# A nanobody against a DUF1059 domain-containing protein

Target, a DUF1059 domain-containing protein from Actinomycetota (possibly a single domain of it): MKSMTCNQLGGACEQIFSGETFDELASQSQRHGKEMFGANDGPHMAAMGKMMELMNSGEMDSWMAARKAEFEAL

Starting nanobody (VHH): EVQLVESGGGVVQPGGSLRLSCVASRITFEDHMFAWYRQTPGNQRDWLATIFTEDFKFYADSVKGRFTVSRDNAKNTVYLQMNSLRPEDTALYYCRDFFADYWGQGTLVTVSS

Computed backbone of the complex, before any changes:
Amino acid sequence: MKSMTCNQLGGACEQIFSGETFDELASQSQRHGKEMFGANDGPHMAAMGKMMELMNSGEMDSWMAARKAEFEAL
Amino acid sequence: EVQLVESGGGVVQPGGSLRLSCVASRITFEDHMFAWYRQTPGNQRDWLATIFTEDFKFYADSVKGRFTVSRDNAKNTVYLQMNSLRPEDTALYYCRDFFADYWGQGTLVTVSS
Repeated sequence: MKSMTCNQLGGACEQIFSGETFDELASQSQRHGKEMFGANDGPHMAAMGKMMELMNSGEMDSWMAARKAEFEAL
Repeated sequence: EVQLVESGGGVVQPGGSLRLSCVASRITFEDHMFAWYRQTPGNQRDWLATIFTEDFKFYADSVKGRFTVSRDNAKNTVYLQMNSLRPEDTALYYCRDFFADYWGQGTLVTVSS
């Protein structure tokens, strides 16, 4: 069982996600983001904007690889 | 493990339109964000669009106003509607779960007169 926070996975808060695989944490993070966007949460919307900048600049793959490496090291 | 299968590619004339489909399996589809990318030979994959919900969609500047991403949660499918196609849109098109580190086979779009 490994844990990462919403903030670590590109979000804006300290919500903890736990699981045995990175995919499990990723799914929990996306569900949380859906809830926060539905509530029109400013900080999470701003965090998504930063993630889109990474995608647009071509940096998303390296950012994601670093997150997976952090997960594997836990 | 998530599996994504792209389809709908083909040959179209400049100014034409095409709709790509991406069918996902083995996930809670409605909770996931999906992105479209494209790749030309010798280049990195370029991000095109991301959809979380019909109210939260994001586009690269290069395709804004021409491409529209959408989703049908009942069919576990993501779509990319491509309008006003140009020869430089010729590429292999991929869909991807936002956090995935794997790529499918893609679907080829050729824009040629």

The site on the target is helical. A largely polar stretch, including S27, Q30, R31 and K34, faces the nanobody's CDR1. Target F37 and a methionine patch (M48, M51, M52, M55 and M60) meet CDR2, CDR3 and part of the framework, while target D61 and K68 form salt bridges with CDR3.

Numbering is sequential along each chain and follows no antibody scheme. Every structure here is a model, and every statement about binding rests on a predicted score, with nothing measured. Each mutant is made from and compared with the template, meaning the best design so far.

## The CDR loops and the methionine patch

E30D, in CDR1, leaves computed binding about the same. Both residues hydrogen-bond to target K34 through their backbone, which probably makes side-chain length unimportant. The template keeps E30.

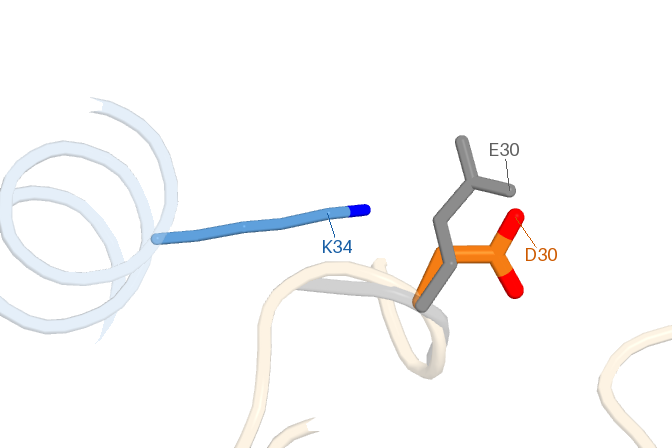
E30D beside target K34, with the old side chain in gray, the new one in orange and the target in blue. The close-ups each come from a single predicted structure, whose polar contacts are dashed; the description keeps to bonds found in a majority of the models.

F56G, in CDR2, has a neutral predicted effect and is not kept. Glycine gives up nearly all the packing against target F37. Elsewhere, binder F52 trades target Q30 for M48, and binder F99 reaches target W63. The ring at 56 seems dispensable, or these shifts make up for it.

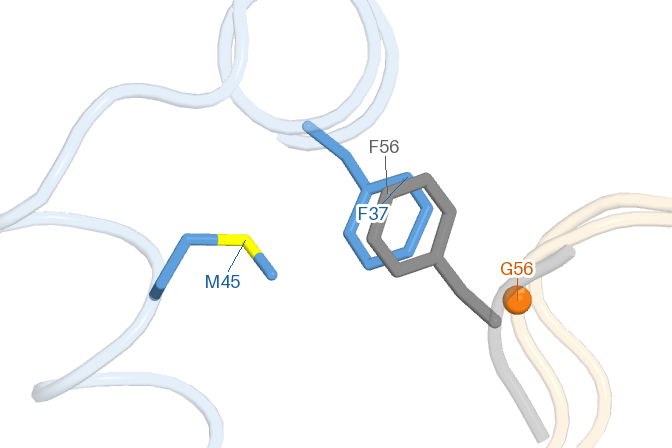
F56G with target F37 and M45.

D55R/F99L scores level with the template, which stays as it is. In CDR2, D55 has no stable partner and arginine only grazes target G38. In CDR3, leucine holds target A26, Q30 and M64 while exchanging F22 for W63. Binder D97 adds a hydrogen bond to target Q30 and binder F98 reaches target M48, possibly offsetting the smaller side chain.

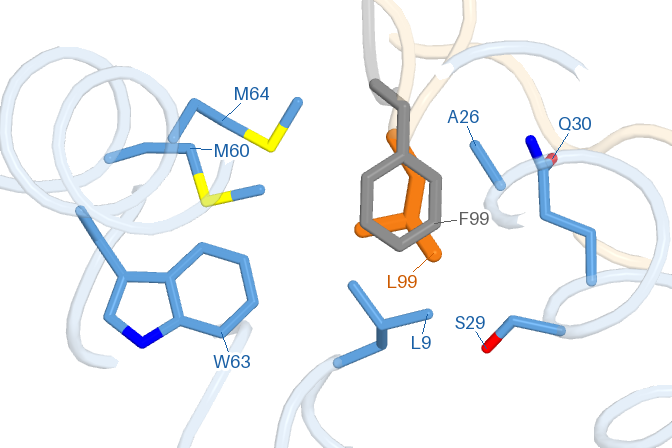
F99L among target A26, Q30, W63 and M64.

With F98V, in CDR3, computed binding goes up, and this mutant becomes the template. Phenylalanine lies against target M51, M52, M55 and M60, whereas valine touches only M55, so local packing does not explain the gain. The smaller residue may let the other loops settle differently: binder R26 gains a salt bridge to target D23, and binder F52 and T53 meet target M48 and K34, respectively. Some packing is lost too, including binder Y37 on target M55 and binder F99 on target F22.

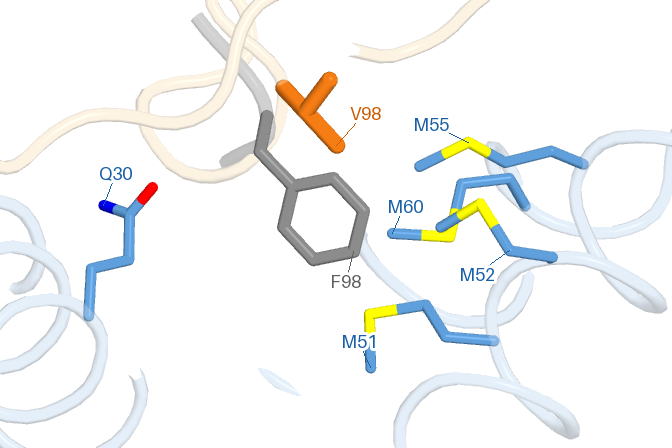
F98V facing target M51, M52, M55 and M60.

F52Y, in CDR2, makes little difference to the score and is not carried forward. Tyrosine retains the packing on target Q30, K34, F37 and M48, loses G33, and adds hydrogen bonds to the target backbone at Q30 and K34. Those bonds may merely repay the cost of taking a hydroxyl out of water.

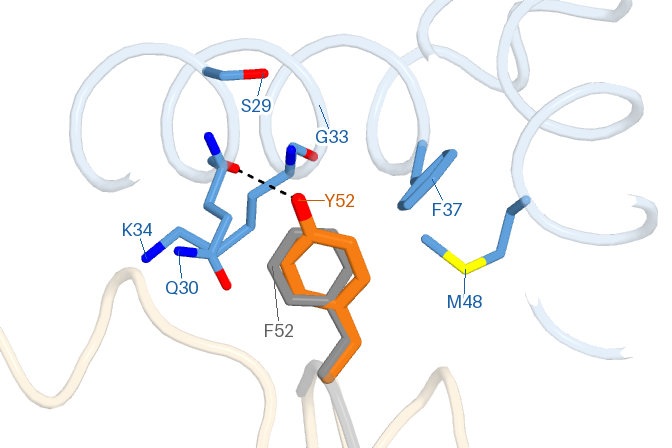
F52Y with target Q30, G33, K34, F37 and M48.

## The polar stretch and the salt bridges

H32R/D101E is superior by the score, and both mutations join F98V in the template. In CDR1, histidine hydrogen-bonds to target S27 and Q30. The longer, positive arginine keeps S27 and reaches target D23, forming a salt bridge and a hydrogen bond to its backbone. In CDR3, glutamate preserves the bridge to target K68, packs against it, and no longer sits close to the like charge of target D61. Binder M33 and F99 also gain packing. Better charge matching is plausible at both positions, and neither can take sole credit.

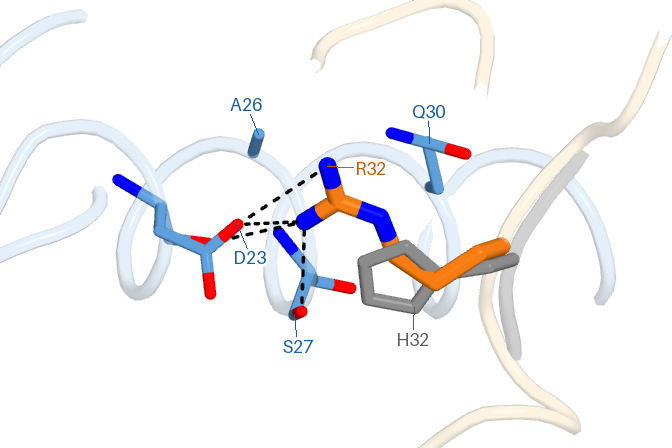
H32R near target D23, A26, S27 and Q30.

For F52E/R96D, the predicted effect is strongly negative. Glutamate bonds to the backbone of target K34 but loses the ring's packing on target Q30, G33 and M48. In CDR3, aspartate gives up the salt bridge to target D61, and CDR1 also loses some of its hold on target D23. A charge against a hydrophobic surface and an acid near target D61 could each be costly. The template is unchanged.

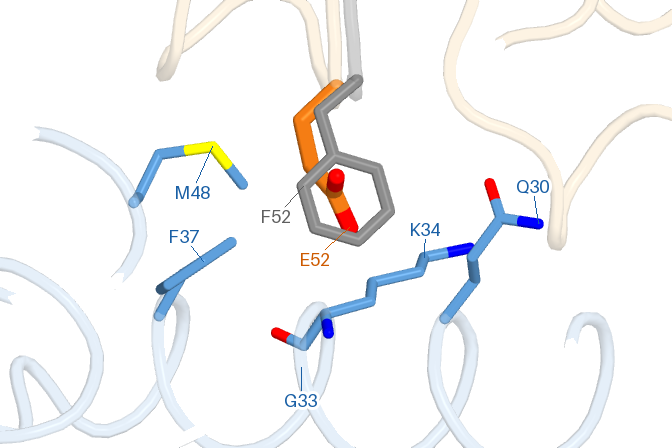
F52E with target Q30, G33, K34, F37 and M48.

R32Y/F52Y sends computed binding sharply down and is discarded. Y32 rests against target S27 and Q30 without arginine's salt bridge or hydrogen bonds, and binder T28 loses its bond to target S27. Y52 keeps the ring's packing and again bonds to the target backbone. Since F52Y alone is neutral on the previous template, losing R32 is the likelier cause.

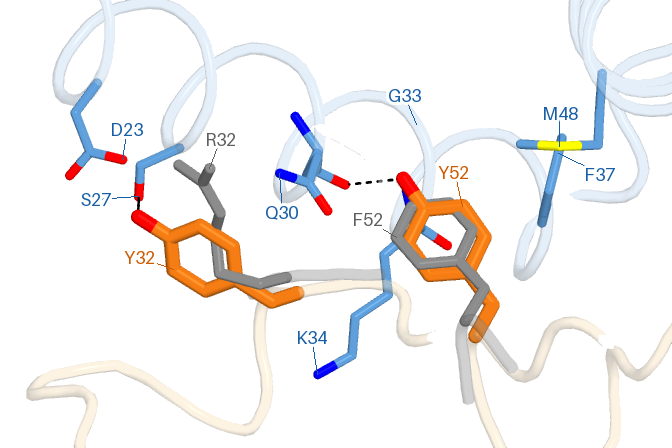
R32Y and F52Y with target D23, S27, Q30, K34 and F37.

## Side chains of CDR3 and CDR1

F99L, now on its own, is inferior by the score, so F99 stays. In this template the ring spans target F22, A26, Q30, M51, M60, W63 and M64, while leucine reaches only A26, Q30 and M64. It probably underfills this largely hydrophobic pocket. The earlier neutral result comes with D55R and with F98 still present, suggesting that the ring's value depends on its surroundings.

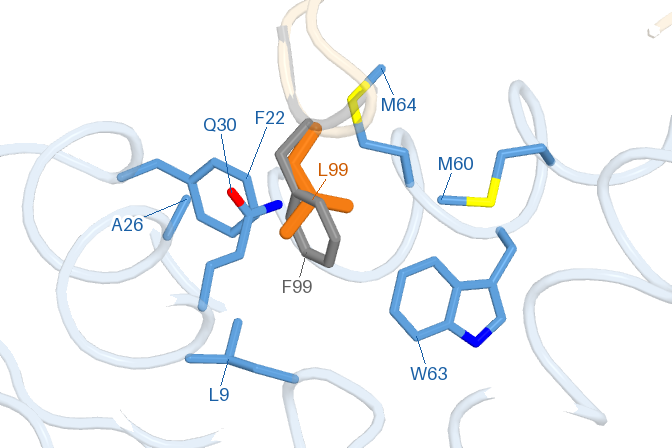
F99L among target F22, A26, Q30, M60, W63 and M64.

Computed binding holds steady with D31N/R96L, and the template stands. Asparagine loses the salt bridges to target R31 and K34, but still lies against the first and hydrogen-bonds to the second. Leucine loses the bridge to target D61. These charge pairs appear replaceable, though a new backbone hydrogen bond from binder A100 to target K68 may compensate. Loss of the bridge to target D61 is therefore unlikely to explain F52E/R96D by itself.

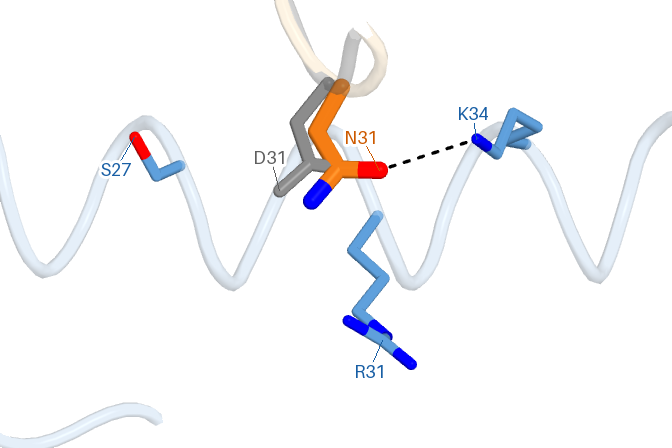
D31N beside target S27, R31 and K34.

E30D/R32D has a negative predicted effect and is not adopted. Position 30 keeps its backbone bond to target K34. D32 loses arginine's links to target D23 and S27 and only brushes Q30. With E30D neutral earlier, the likely problem is a short acid replacing the long cation that pairs with target D23.

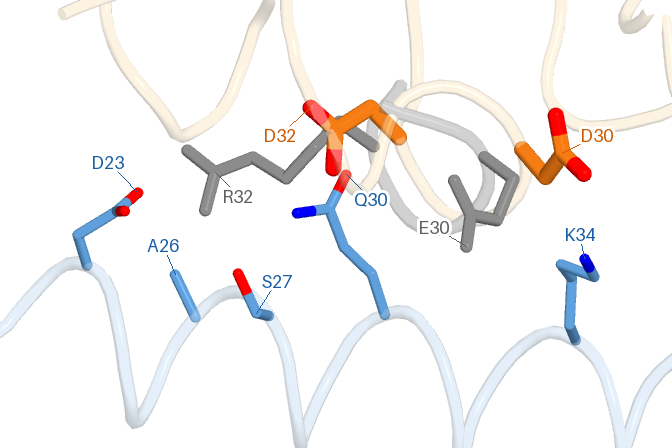
E30D and R32D with target D23, S27, Q30 and K34.

## CDR2 and the neighboring loops

F52L scores about the same as the template, which keeps F52. Leucine holds target K34 and F37 while letting go of Q30, G33 and M48. Hydrophobic contact with that part of the site may be enough, even without an aromatic ring.

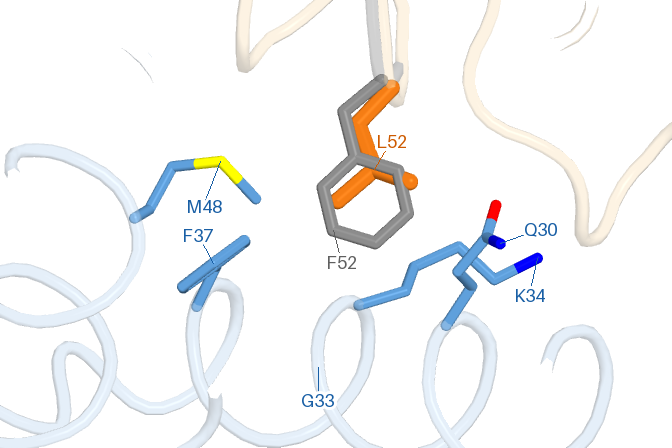
F52L with target Q30, G33, K34, F37 and M48.

R26H/T50F is far inferior by the score, and neither mutation is kept. In CDR1, histidine replaces the salt bridge to target D23 with a hydrogen bond and packing, and loses the bond to target S27. In CDR2, F50 adds target M48 to threonine's contacts with M52 and M55, but binder F58 loses M48. The ring may displace its neighbor, the lost charge may matter, or both.

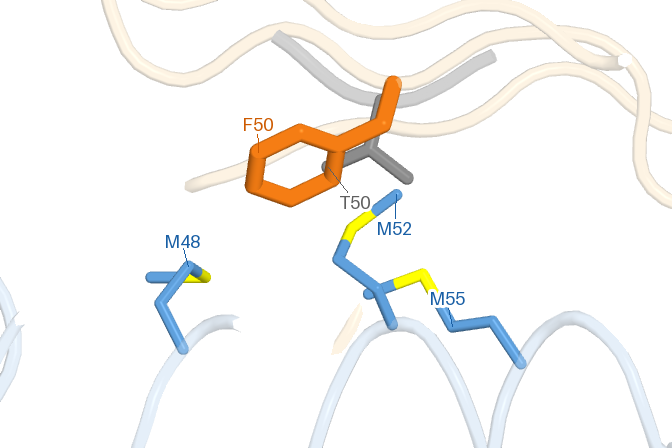
T50F facing target M48, M52 and M55.

With D31K/F99K, computed binding falls steeply and the template is retained. The mutant cannot be placed reliably on the target, so only the old contacts offer clues. Lysine at 31 would face the positive target residues R31 and K34, which pair with aspartate. Lysine at 99 would bring a charge into the pocket lined by target F22, W63 and M64. Either could be disruptive.

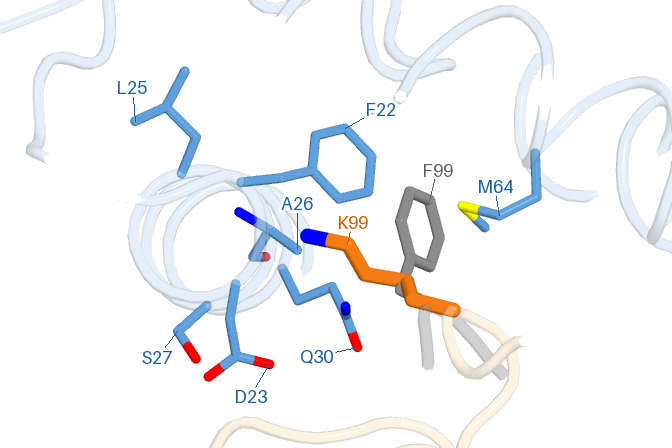
F99K laid onto the template's pose, near target F22, A26, Q30 and M64.

The predicted effect of T50P is large and negative, so threonine remains. Proline still touches target M52 and M55, but binder M33 loses its packing on target Q30 and M48, and binder F52 loses target G33. Proline restricts the backbone and lacks an amide hydrogen, so it may distort the strand that supports these neighbors.

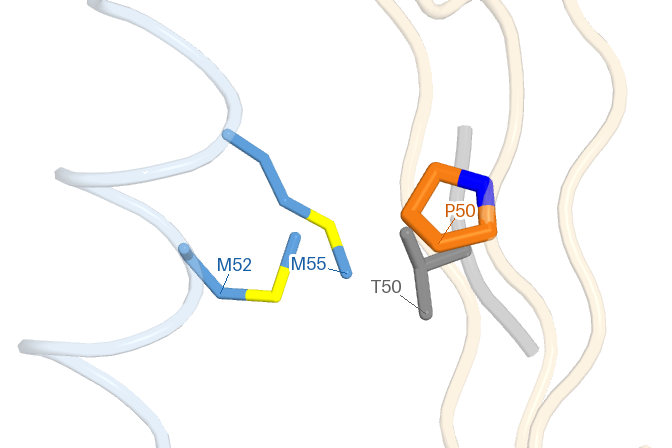
T50P beside target M52 and M55.

F56H leaves the score essentially where it is and is not taken up. Histidine lies against target F37, as phenylalanine does. Together with F56G, this suggests a tolerant position.

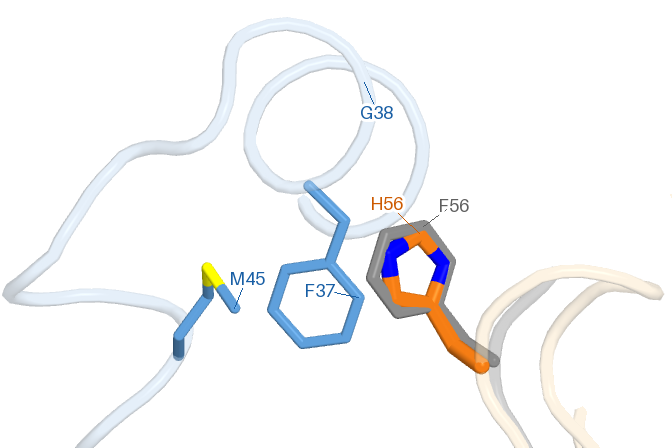
F56H with target F37, G38 and M45.

Computed binding goes down with F52I/F56Y, leaving the template in place. Isoleucine keeps target K34, F37 and M48 but loses Q30 and G33. Tyrosine stays on target F37 and adds a hydrogen bond to its backbone. In CDR1, binder R26 and D31 lose their bridges to target D23 and K34, respectively. Because leucine is tolerated at 52, isoleucine's branching near the backbone may matter more than the missing ring, although F56Y could contribute.

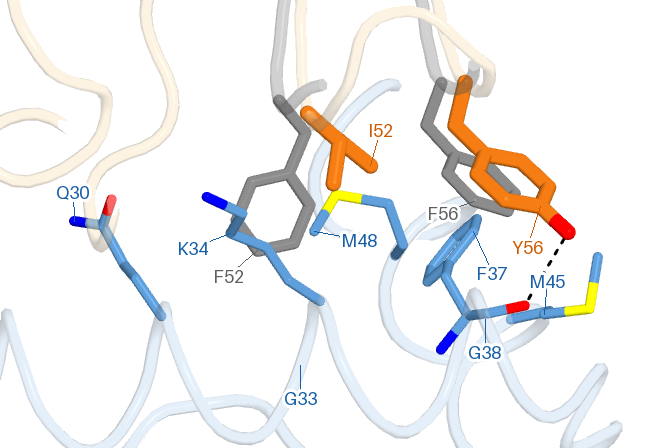
F52I and F56Y with target Q30, K34, F37, M45 and M48.

T50I/T53V scores far below the template and is dropped. Both CDR2 positions keep their partners: target M52 and M55 for position 50, and target K34 for 53. Binder V98 loses target M55, and binder F56 gains target M45. These modest shifts do not explain so large a fall. Each mutation removes a threonine hydroxyl, but their effects are not separated.

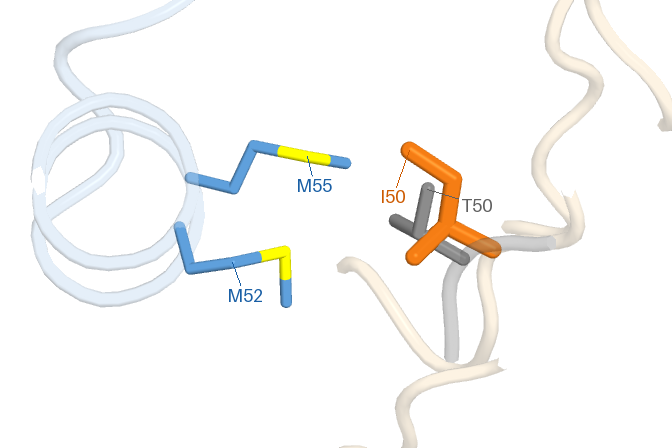
T50I beside target M52 and M55.

## The whole interface

The best design is H32R/F98V/D101E. It is far superior to the starting nanobody by the score, and its interface is predicted with moderate confidence.

Final sequence: EVQLVESGGGVVQPGGSLRLSCVASRITFEDRMFAWYRQTPGNQRDWLATIFTEDFKFYADSVKGRFTVSRDNAKNTVYLQMNSLRPEDTALYYCRDVFAEYWGQGTLVTVSS

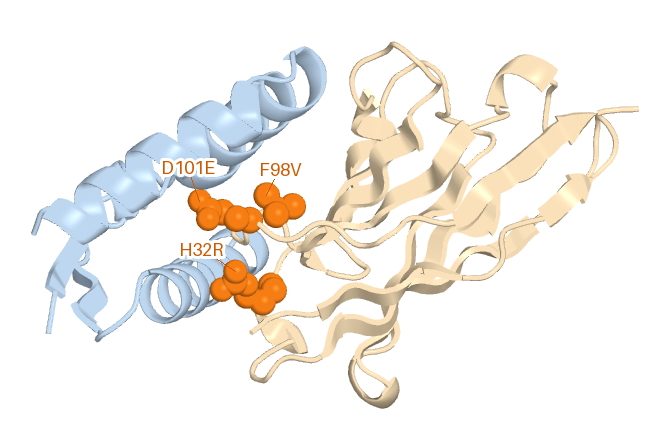
The final complex, with the target in pale blue, the binder in pale orange, and the side chains of H32R, F98V and D101E as orange spheres.

The predictions favor a binder that matches the target's charges while covering its hydrophobic surface. In CDR1, the clearest preference is arginine at 32, reaching target D23 and S27 alongside binder R26. In CDR3, they favor a small valine at 98 next to a large phenylalanine at 99, which fills the pocket by target F22, W63 and M64. Glutamate at 101 pairs with target K68, though its own contribution is unresolved. In CDR2, position 50 is best left as threonine, and 52 accepts phenylalanine, tyrosine or leucine against target K34 and F37. Binder M33, W47 and F58 cover the methionine patch but are untested.

Binder positions 30 and 56 tolerate some change, as do 31 and 96 in D31N/R96L. The predictions disfavor proline at 50 and, in the final setting, leucine at 99. With less certainty, because the mutations come in pairs, they also argue against losing R32, larger hydrophobic residues at 50, isoleucine at 52, acids at 52 and 96, and lysines at 31 and 99.